# Mutations in a nanobody against a Gemmiger winged helix-turn-helix protein

The target was the winged helix-turn-helix domain-containing protein from Gemmiger.

Target sequence: MLPTQTECPLQYADIELWPDGRTLQHGVPVALSPTERALLAAFILQAGRALSRRQLLAQVWGVAGGLRTRTVDIHVNHLRRKLGPGLRLVTVFGVGYRLEREG

Starting nanobody, numbered sequentially rather than by an antibody scheme: QVQLQESGGGLVQPGGSLRLSCAASGDLPSNAFTGWYRQAPGHQRELVAVKTADGSSMYTESVKGRFTISRDNARKMVYLQMNSLKPEDTAVYYCNAVDMRDRDGGPYVYFYWGQGTQVTVSS

A model of the two together, with the target as the first chain:
């Protein structure tokens, strides 16, 4: 606790990712798998940037190169369902996904 | 366990420059996200700049063209070059790192904060 009172969440809108592993939306816990939480963090840290499935596989799953899989799409759908429209995570046709900057 | 230590803050006149440094100790992987946040009294901590896992740089709009983030993986250092400083840039600046994988390679989010360094821009 002392002297490390610097703990702060990664934040997007009413969503908070805390260092202790909690994910909160409007102060209420939301159960995310470790993979869902990592995918969400990648989007929050890069808000406004369109990210290809290849980029997300590398950043979240550690997979290099041309693996064809639906795992990114499945996890994006899980995030959209669990966090709702407050997570402005859009499909960018022909590119991948983008979390819109707060605005 | 990763520890971050910032340095380089200080008092500077408007239009001046400062270079912040962040030394990382421990097992921070080269593909971790690294960045700088700032917090003024009475405000939430806000993102200033991030160096992404693939080496791209992203900035909040108010600092674009004035601030440059860089990373030296060999020395385990992250830098923020701040030019054309304004009074609105006055804040405590925090180094941040986010590692997306646990030591076994599975997805897990670890993120770390430094203790902060004060930047004051006043005439």
């Amino acid at each position: 606790m002392l002297p490390t009172q610097t703990e702060c969440p990664l934040q997007y809108a009413d969503i908070e990712l805390w260092p202790d592993g909690r994910t909160l939306q409007h102060g209420v816990p939301v159960a995310l798998s470790p993979t869902e939480r990592a995918l969400l963090a990648a989007f929050i840290l890069q808000a406004g940037r369109a990210l290809s499935r290849r980029q997300l596989l590398a950043q979240v799953w550690g997979v290099a190169g041309g693996l064809r899989t639906r795992t990114v799409d499945i996890h994006v759908n899980h995030l959209r369902r669990k966090l709702g429209p407050g997570l402005r995570l859009v499909t960018v046709f022909g590119v991948g996904y983008r979390l819109e900057r707060e605005g | 366990q990763v520890q971050l230590q910032e340095s380089g803050g200080g008092l500077v006149q408007p239009g001046g420059s400062l270079r912040l440094s962040c030394a990382a100790s421990g097992d921070l992987p080269s593909n971790a996200f690294t960045g700088w946040y700032r917090q003024a009294p009475g405000h939430q901590r806000e993102l200033v700049a991030v160096k992404t896992a693939d080496g791209s740089s992203m900035y909040t709009e108010s600092v674009k063209g004035r601030f440059t983030i860089s990373r030296d993986n060999a020395r385990k250092m992250v830098y923020l070059q701040m030019n054309s400083l304004k009074p609105e840039d006055t804040a405590v600046y925090y180094c941040n790192a986010v590692d997306m994988r646990d030591r076994d390679g599975g997805p897990y989010v670890y993120f770390y904060w430094g203790q902060g360094t004060q930047v004051t821009v006043s005439s």

All structures and binding effects described here came from computation, and none was measured.

## Step 1: aspartate in place of Thr52

With aspartate in place of Thr52, in the binder's CDR2, predicted affinity for the target went down. The threonine had rested against target Gln46, whereas the aspartate formed a salt bridge with target Arg49. Binder Arg101 also gained hydrogen bonds to the backbone of target Val60 and Trp61. These gains may have been worth less than they appeared, since binder Asp54 already paired with the same arginine and neighbouring carboxylates repel each other. The starting design remained the running best.

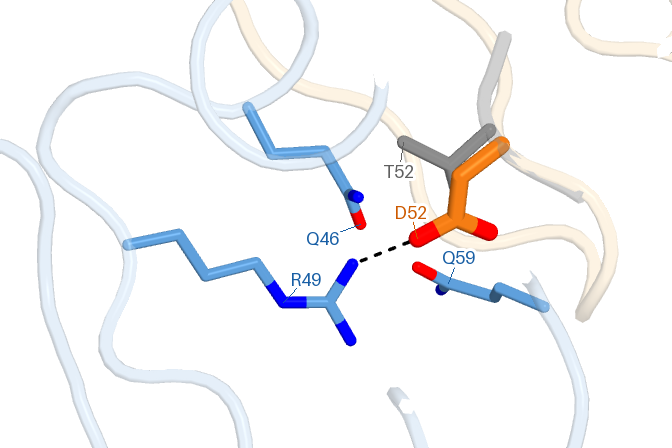
Aspartate (orange) in place of Thr52 (gray), with target Gln46, Arg49 and Gln59 in blue. Here and below, any dashes link polar atoms that lie close in one sampled model; the text goes by what most predictions agree on, which may be fewer bonds.

## Step 2: tryptophan in place of Asp54

Per the model, tryptophan in place of Asp54 probably lowered affinity, and by a large margin. This CDR2 position exchanged its salt bridge with target Arg49 for packing against target Ala58 and Gln59, and binder Thr52 lost contact with target Gln46. The bulky indole may have disturbed how the loop sat, so the missing charge was not necessarily the cause. The mutation was dropped.

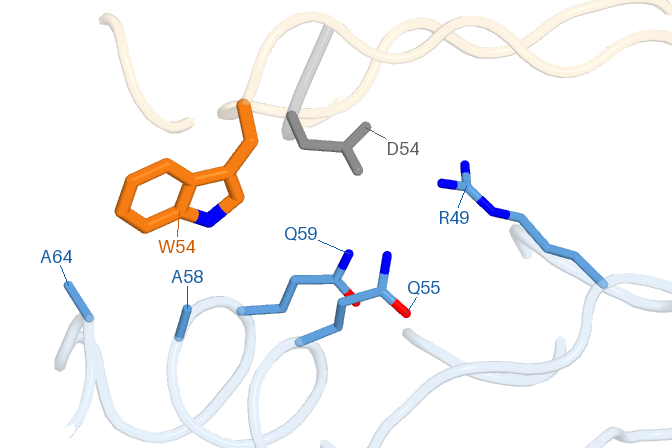
Tryptophan in place of Asp54, with target Arg49, Gln55, Ala58 and Gln59.

## Step 3: valine in place of Pro107

When it came to valine in place of Pro107, in CDR3, predicted binding got better. The proline had touched only target Thr35. The valine kept that contact, reached target Ala38, Val60 and Trp61, and made two hydrogen bonds from its backbone to Thr35, one of them to that residue's own backbone. Binder Met100 also gained contact with target Val60. Unlike proline, valine has a backbone NH to donate, so the benefit plausibly combined main-chain bonding with broader hydrophobic packing. This design became the running best.

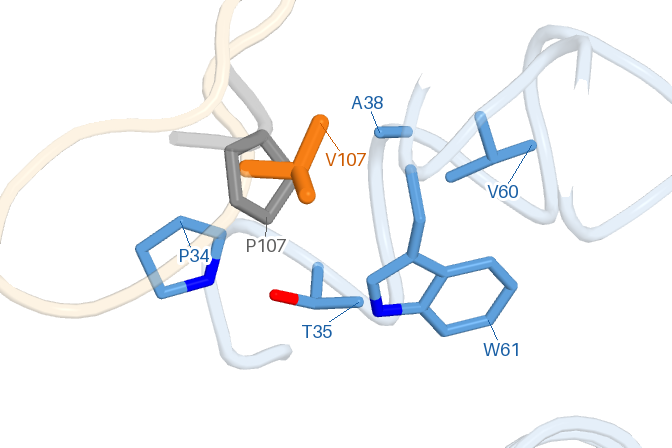
Valine in place of Pro107, with target Thr35, Ala38, Val60 and Trp61.

## Step 4: glutamine in place of Met100

Bearing glutamine in place of Met100, the binder was predicted to bind far less strongly. The CDR3 methionine had lain across target Ala38, Ala41, Ala42 and Val60, while the glutamine offered only a hydrogen bond to the backbone of Ala38. Binder Val107 also lost its packing and hydrogen bonds with target Thr35. A polar amide, costly to strip of water, seemed a poor match for this nonpolar helical surface. Methionine was retained.

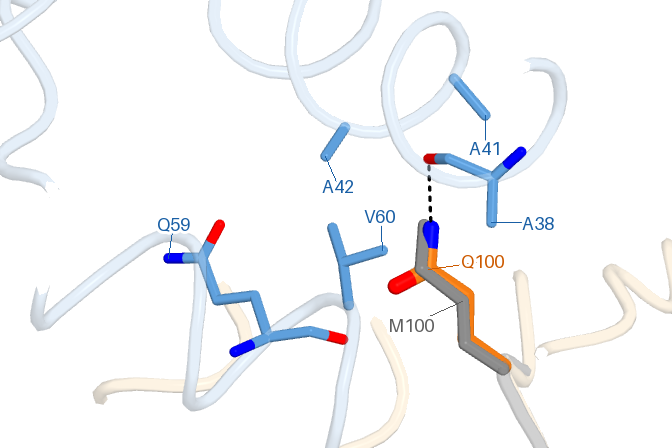
Glutamine in place of Met100, with target Ala38, Ala41, Ala42 and Val60.

## Step 5: asparagine in place of Phe33

Asparagine in place of Phe33 was expected to weaken binding greatly. In the running best, this CDR1 ring lay against target Leu45, Gln46 and Gln59, all in helices. The variant could not be placed reliably on the target, so its contacts were unknown. A small polar side chain presumably could not replace the broad surface of the ring, and the mutation was set aside.

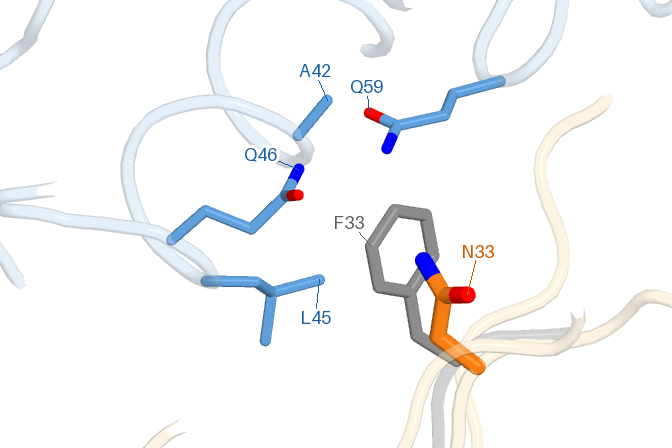
Asparagine in place of Phe33, laid onto the earlier design's pose, with target Leu45, Gln46 and Gln59.

## Step 6: tyrosine in place of Phe111

Tyrosine in place of Phe111 left the binder's modelled hold on the target looser than that of the running best. The CDR3 phenylalanine had contacted target Leu10, Leu17 and Trp18, in strands, and the adjoining Pro19. Tyrosine kept all but Leu17, and binder Val109 lost contact with target Arg37. The added hydroxyl may have kept the ring from settling among the leucines. The running best was unchanged.

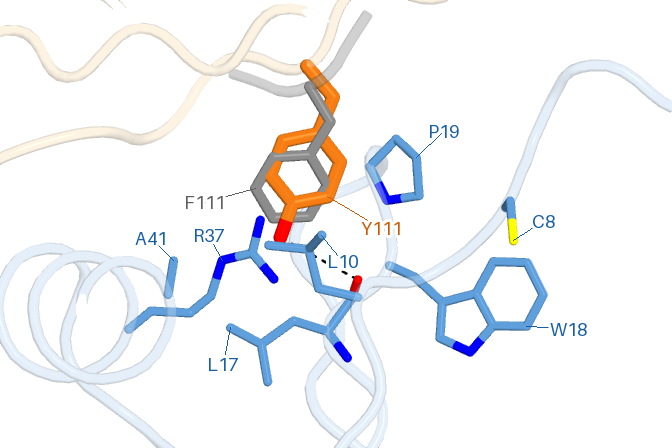
Tyrosine in place of Phe111, with target Leu10, Leu17, Trp18 and Pro19.

## Step 7: isoleucine in place of Tyr108

With isoleucine in place of Tyr108, computed affinity went down. The CDR3 tyrosine had leaned on target Pro34, but the isoleucine found no lasting partner, and the backbone-to-backbone hydrogen bond between binder Val107 and target Thr35 disappeared. Aromatic rings stack well on proline, and this one may also have steadied the neighbouring main chain. Tyrosine stayed.

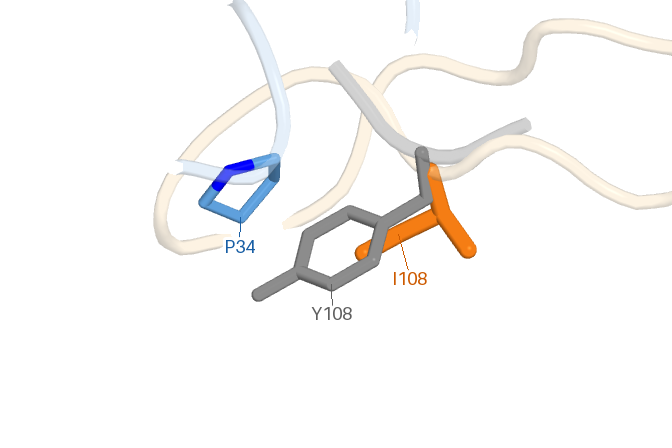
Isoleucine in place of Tyr108, with target Pro34.

## Step 8: valine in place of Phe33

According to the model, valine in place of Phe33 probably lowered affinity. The valine still touched target Leu45 but no longer reached Gln46 or Gln59. The penalty was smaller than with asparagine, which suggested that nonpolar character preserved part of the interaction, while spanning the whole patch took a larger side chain. Phenylalanine was kept.

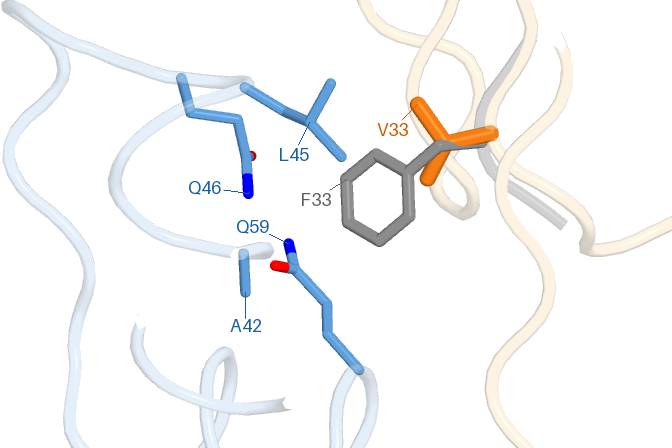
Valine in place of Phe33, with target Ala42, Leu45, Gln46 and Gln59.

## Step 9: leucine in place of Val107

As for leucine in place of Val107, predicted binding got worse. Leucine retained contact with target Thr35 and Val60 but lost Ala38, Trp61 and both backbone hydrogen bonds to Thr35. Binder Met100 also parted from target Val60. Leucine branches one carbon farther from the backbone than valine, and that shape may have pushed the loop out of hydrogen-bonding range. Valine remained in the running best.

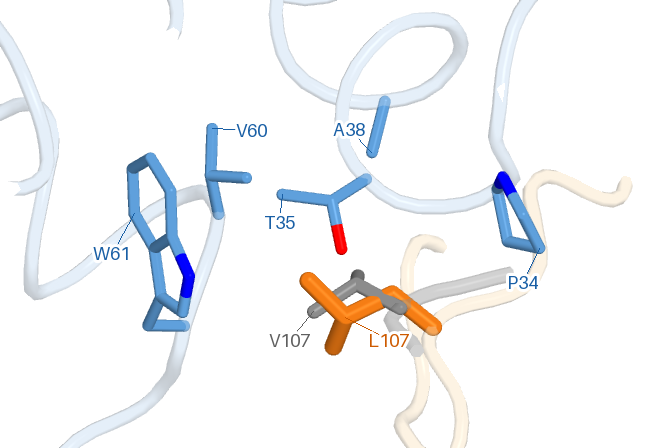
Leucine in place of Val107, with target Thr35, Ala38, Val60 and Trp61.

## Step 10: isoleucine in place of Phe111

Carrying isoleucine in place of Phe111, the binder was predicted to bind more strongly. The isoleucine held on to target Leu10, Leu17 and Pro19 while giving up Trp18, and binder Val109 lost target Arg37. As no contact was gained, the contacts alone did not explain the improvement, although an aliphatic side chain may have fitted the leucines more comfortably. The Arg37 contact had also vanished with tyrosine, making Leu17 the likelier reason for that earlier setback. This design, which retained Val107, became the running best.

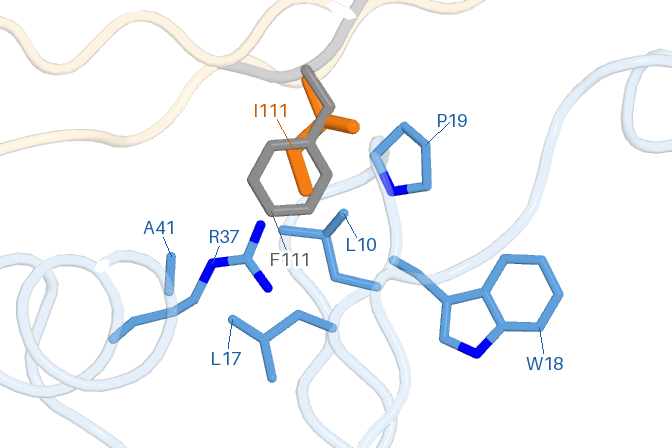
Isoleucine in place of Phe111, with target Leu10, Leu17, Trp18 and Pro19.

## Step 11: glutamate in place of Asp54

Glutamate in place of Asp54 was expected to leave binding about as it was. The longer acid preserved the salt bridge with target Arg49 and added a hydrogen bond to target Gln59. Any benefit from that bond was perhaps offset by the cost of ordering a more flexible side chain. The mutation was not carried forward.

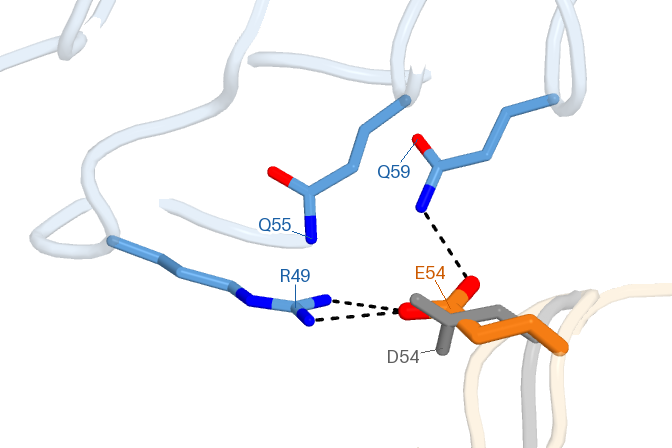
Glutamate in place of Asp54, with target Arg49, Gln55 and Gln59.

## Step 12: isoleucine in place of Val107

Isoleucine in place of Val107 left the predicted hold on the target much as it was in the running best. It reproduced valine's backbone hydrogen bonds to target Thr35 and its packing against Thr35, Ala38, Val60 and Trp61, while binder Val98 picked up target Leu10. Isoleucine and valine both branch at the beta carbon, so the contrast with leucine suggested that shape mattered here more than size. Valine was retained.

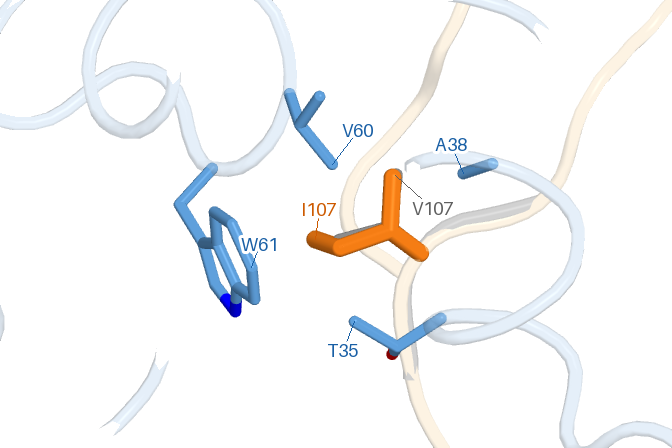
Isoleucine in place of Val107, with target Thr35, Ala38, Val60 and Trp61.

## Step 13: leucine in place of Asp54

With leucine in place of Asp54, computed affinity held roughly steady. The salt bridge to target Arg49 gave way to packing against target Gln55, Ala58 and Gln59. In addition, binder Phe33 reached target Ala42, and the backbone of binder Ser57 formed a hydrogen bond with target Arg49. The salt bridge thus appeared replaceable, which pointed to bulk as tryptophan's main problem. The running best kept aspartate.

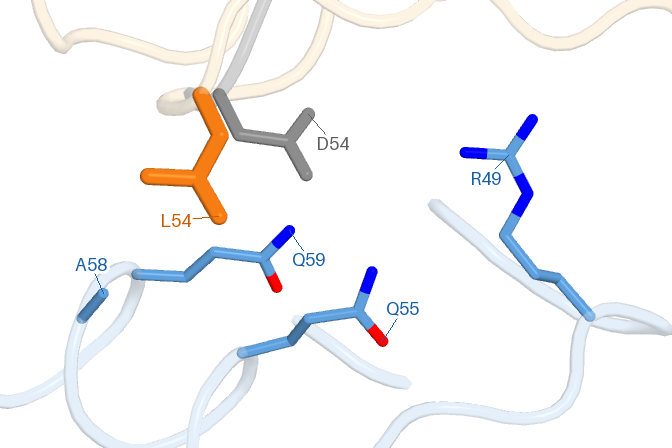
Leucine in place of Asp54, with target Arg49, Gln55, Ala58 and Gln59.

## Step 14: threonine in place of Ile111

Per the model, threonine in place of Ile111 probably lowered affinity sharply. Where isoleucine had nestled against target Leu10, Leu17 and Pro19, threonine only grazed Pro19. Though also beta-branched, it was apparently too short and too polar for this hydrophobic patch. Isoleucine stayed.

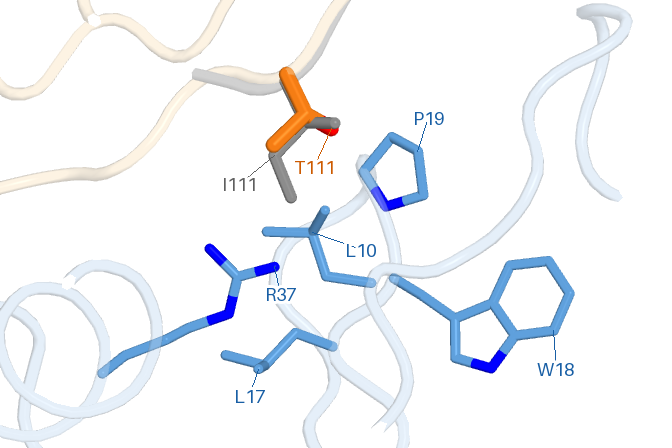
Threonine in place of Ile111, with target Leu10, Leu17 and Pro19.

## Step 15: threonine in place of Ser56

When it came to threonine in place of Ser56, in CDR2, predicted binding stayed about where it was. Both residues formed a hydrogen bond with target Arg49, and threonine also packed against it. The shared hydroxyl seemed to do the useful work, with little added by the methyl group. Serine was kept.

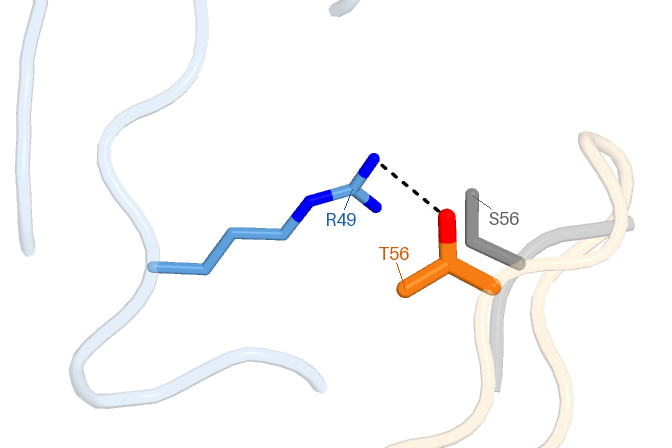
Threonine in place of Ser56, with target Arg49.

## Step 16: arginine in place of Val109

Bearing arginine in place of Val109, the binder was predicted to bind much less strongly. The CDR3 valine had sat against target Ala38, and the variant yielded no trustworthy bound arrangement. A long cationic side chain may have been crowded against the helix or repelled by target Arg37, but there were no contacts to confirm either idea. The mutation was discarded.

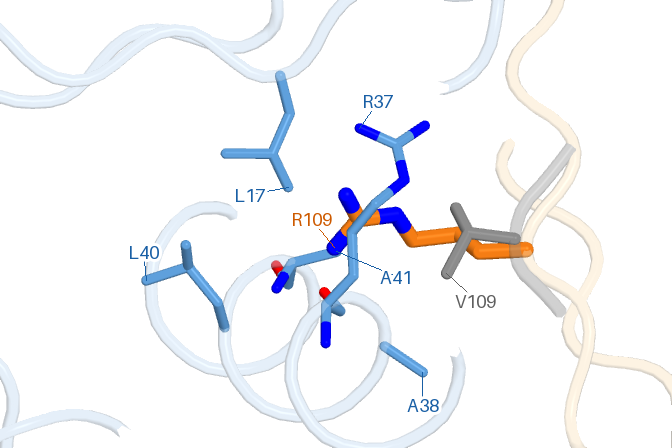
Arginine in place of Val109, laid onto the earlier design's pose, with target Arg37, Ala38 and Ala41.

## The final design and what the predictions favored

The best design overall was that of step 10, with valine in place of Pro107 and isoleucine in place of Phe111. Its predicted binding was far better than that of the starting nanobody, and its interface was modelled with confidence.

Final sequence: QVQLQESGGGLVQPGGSLRLSCAASGDLPSNAFTGWYRQAPGHQRELVAVKTADGSSMYTESVKGRFTISRDNARKMVYLQMNSLKPEDTAVYYCNAVDMRDRDGGVYVYIYWGQGTQVTVSS

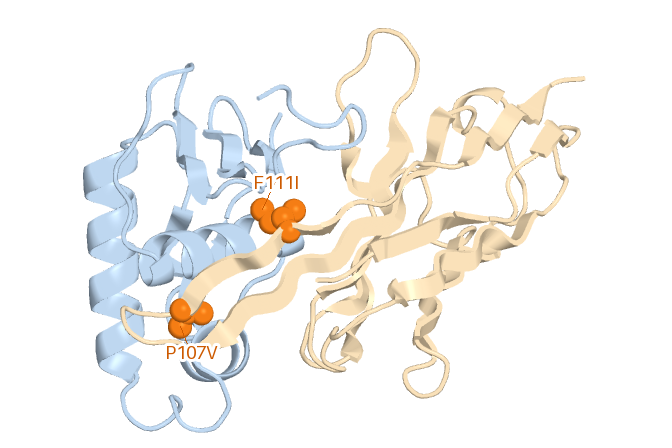
The whole final complex, with the target in pale blue, the binder in pale orange and the side chains that differ from the start as orange spheres.

The predictions favored a closely fitted, largely nonpolar CDR3. Binder position 107 did best with beta-branched valine or isoleucine, which packed against target Ala38, Val60 and Trp61 while the backbone bonded to Thr35. Position 111 preferred isoleucine against target Leu10, Leu17 and Pro19. Binder Met100 and a compact Val109 suited the alanine-rich face of the target helix. Aromatic rings were favored at binder Tyr108, against target Pro34, and at Phe33 in CDR1, across target Leu45, Gln46 and Gln59.

CDR2, facing target Arg49, was more tolerant but yielded no predicted gain: aspartate, glutamate or leucine served at position 54, and serine or threonine at 56. The predictions argued against an extra acid at 52, tryptophan at 54, proline or leucine at 107, and the loss of the rings at 33 and 108. They also strongly disfavored the small polar or charged replacements of nonpolar residues at 33, 109 and 111, and glutamine at 100.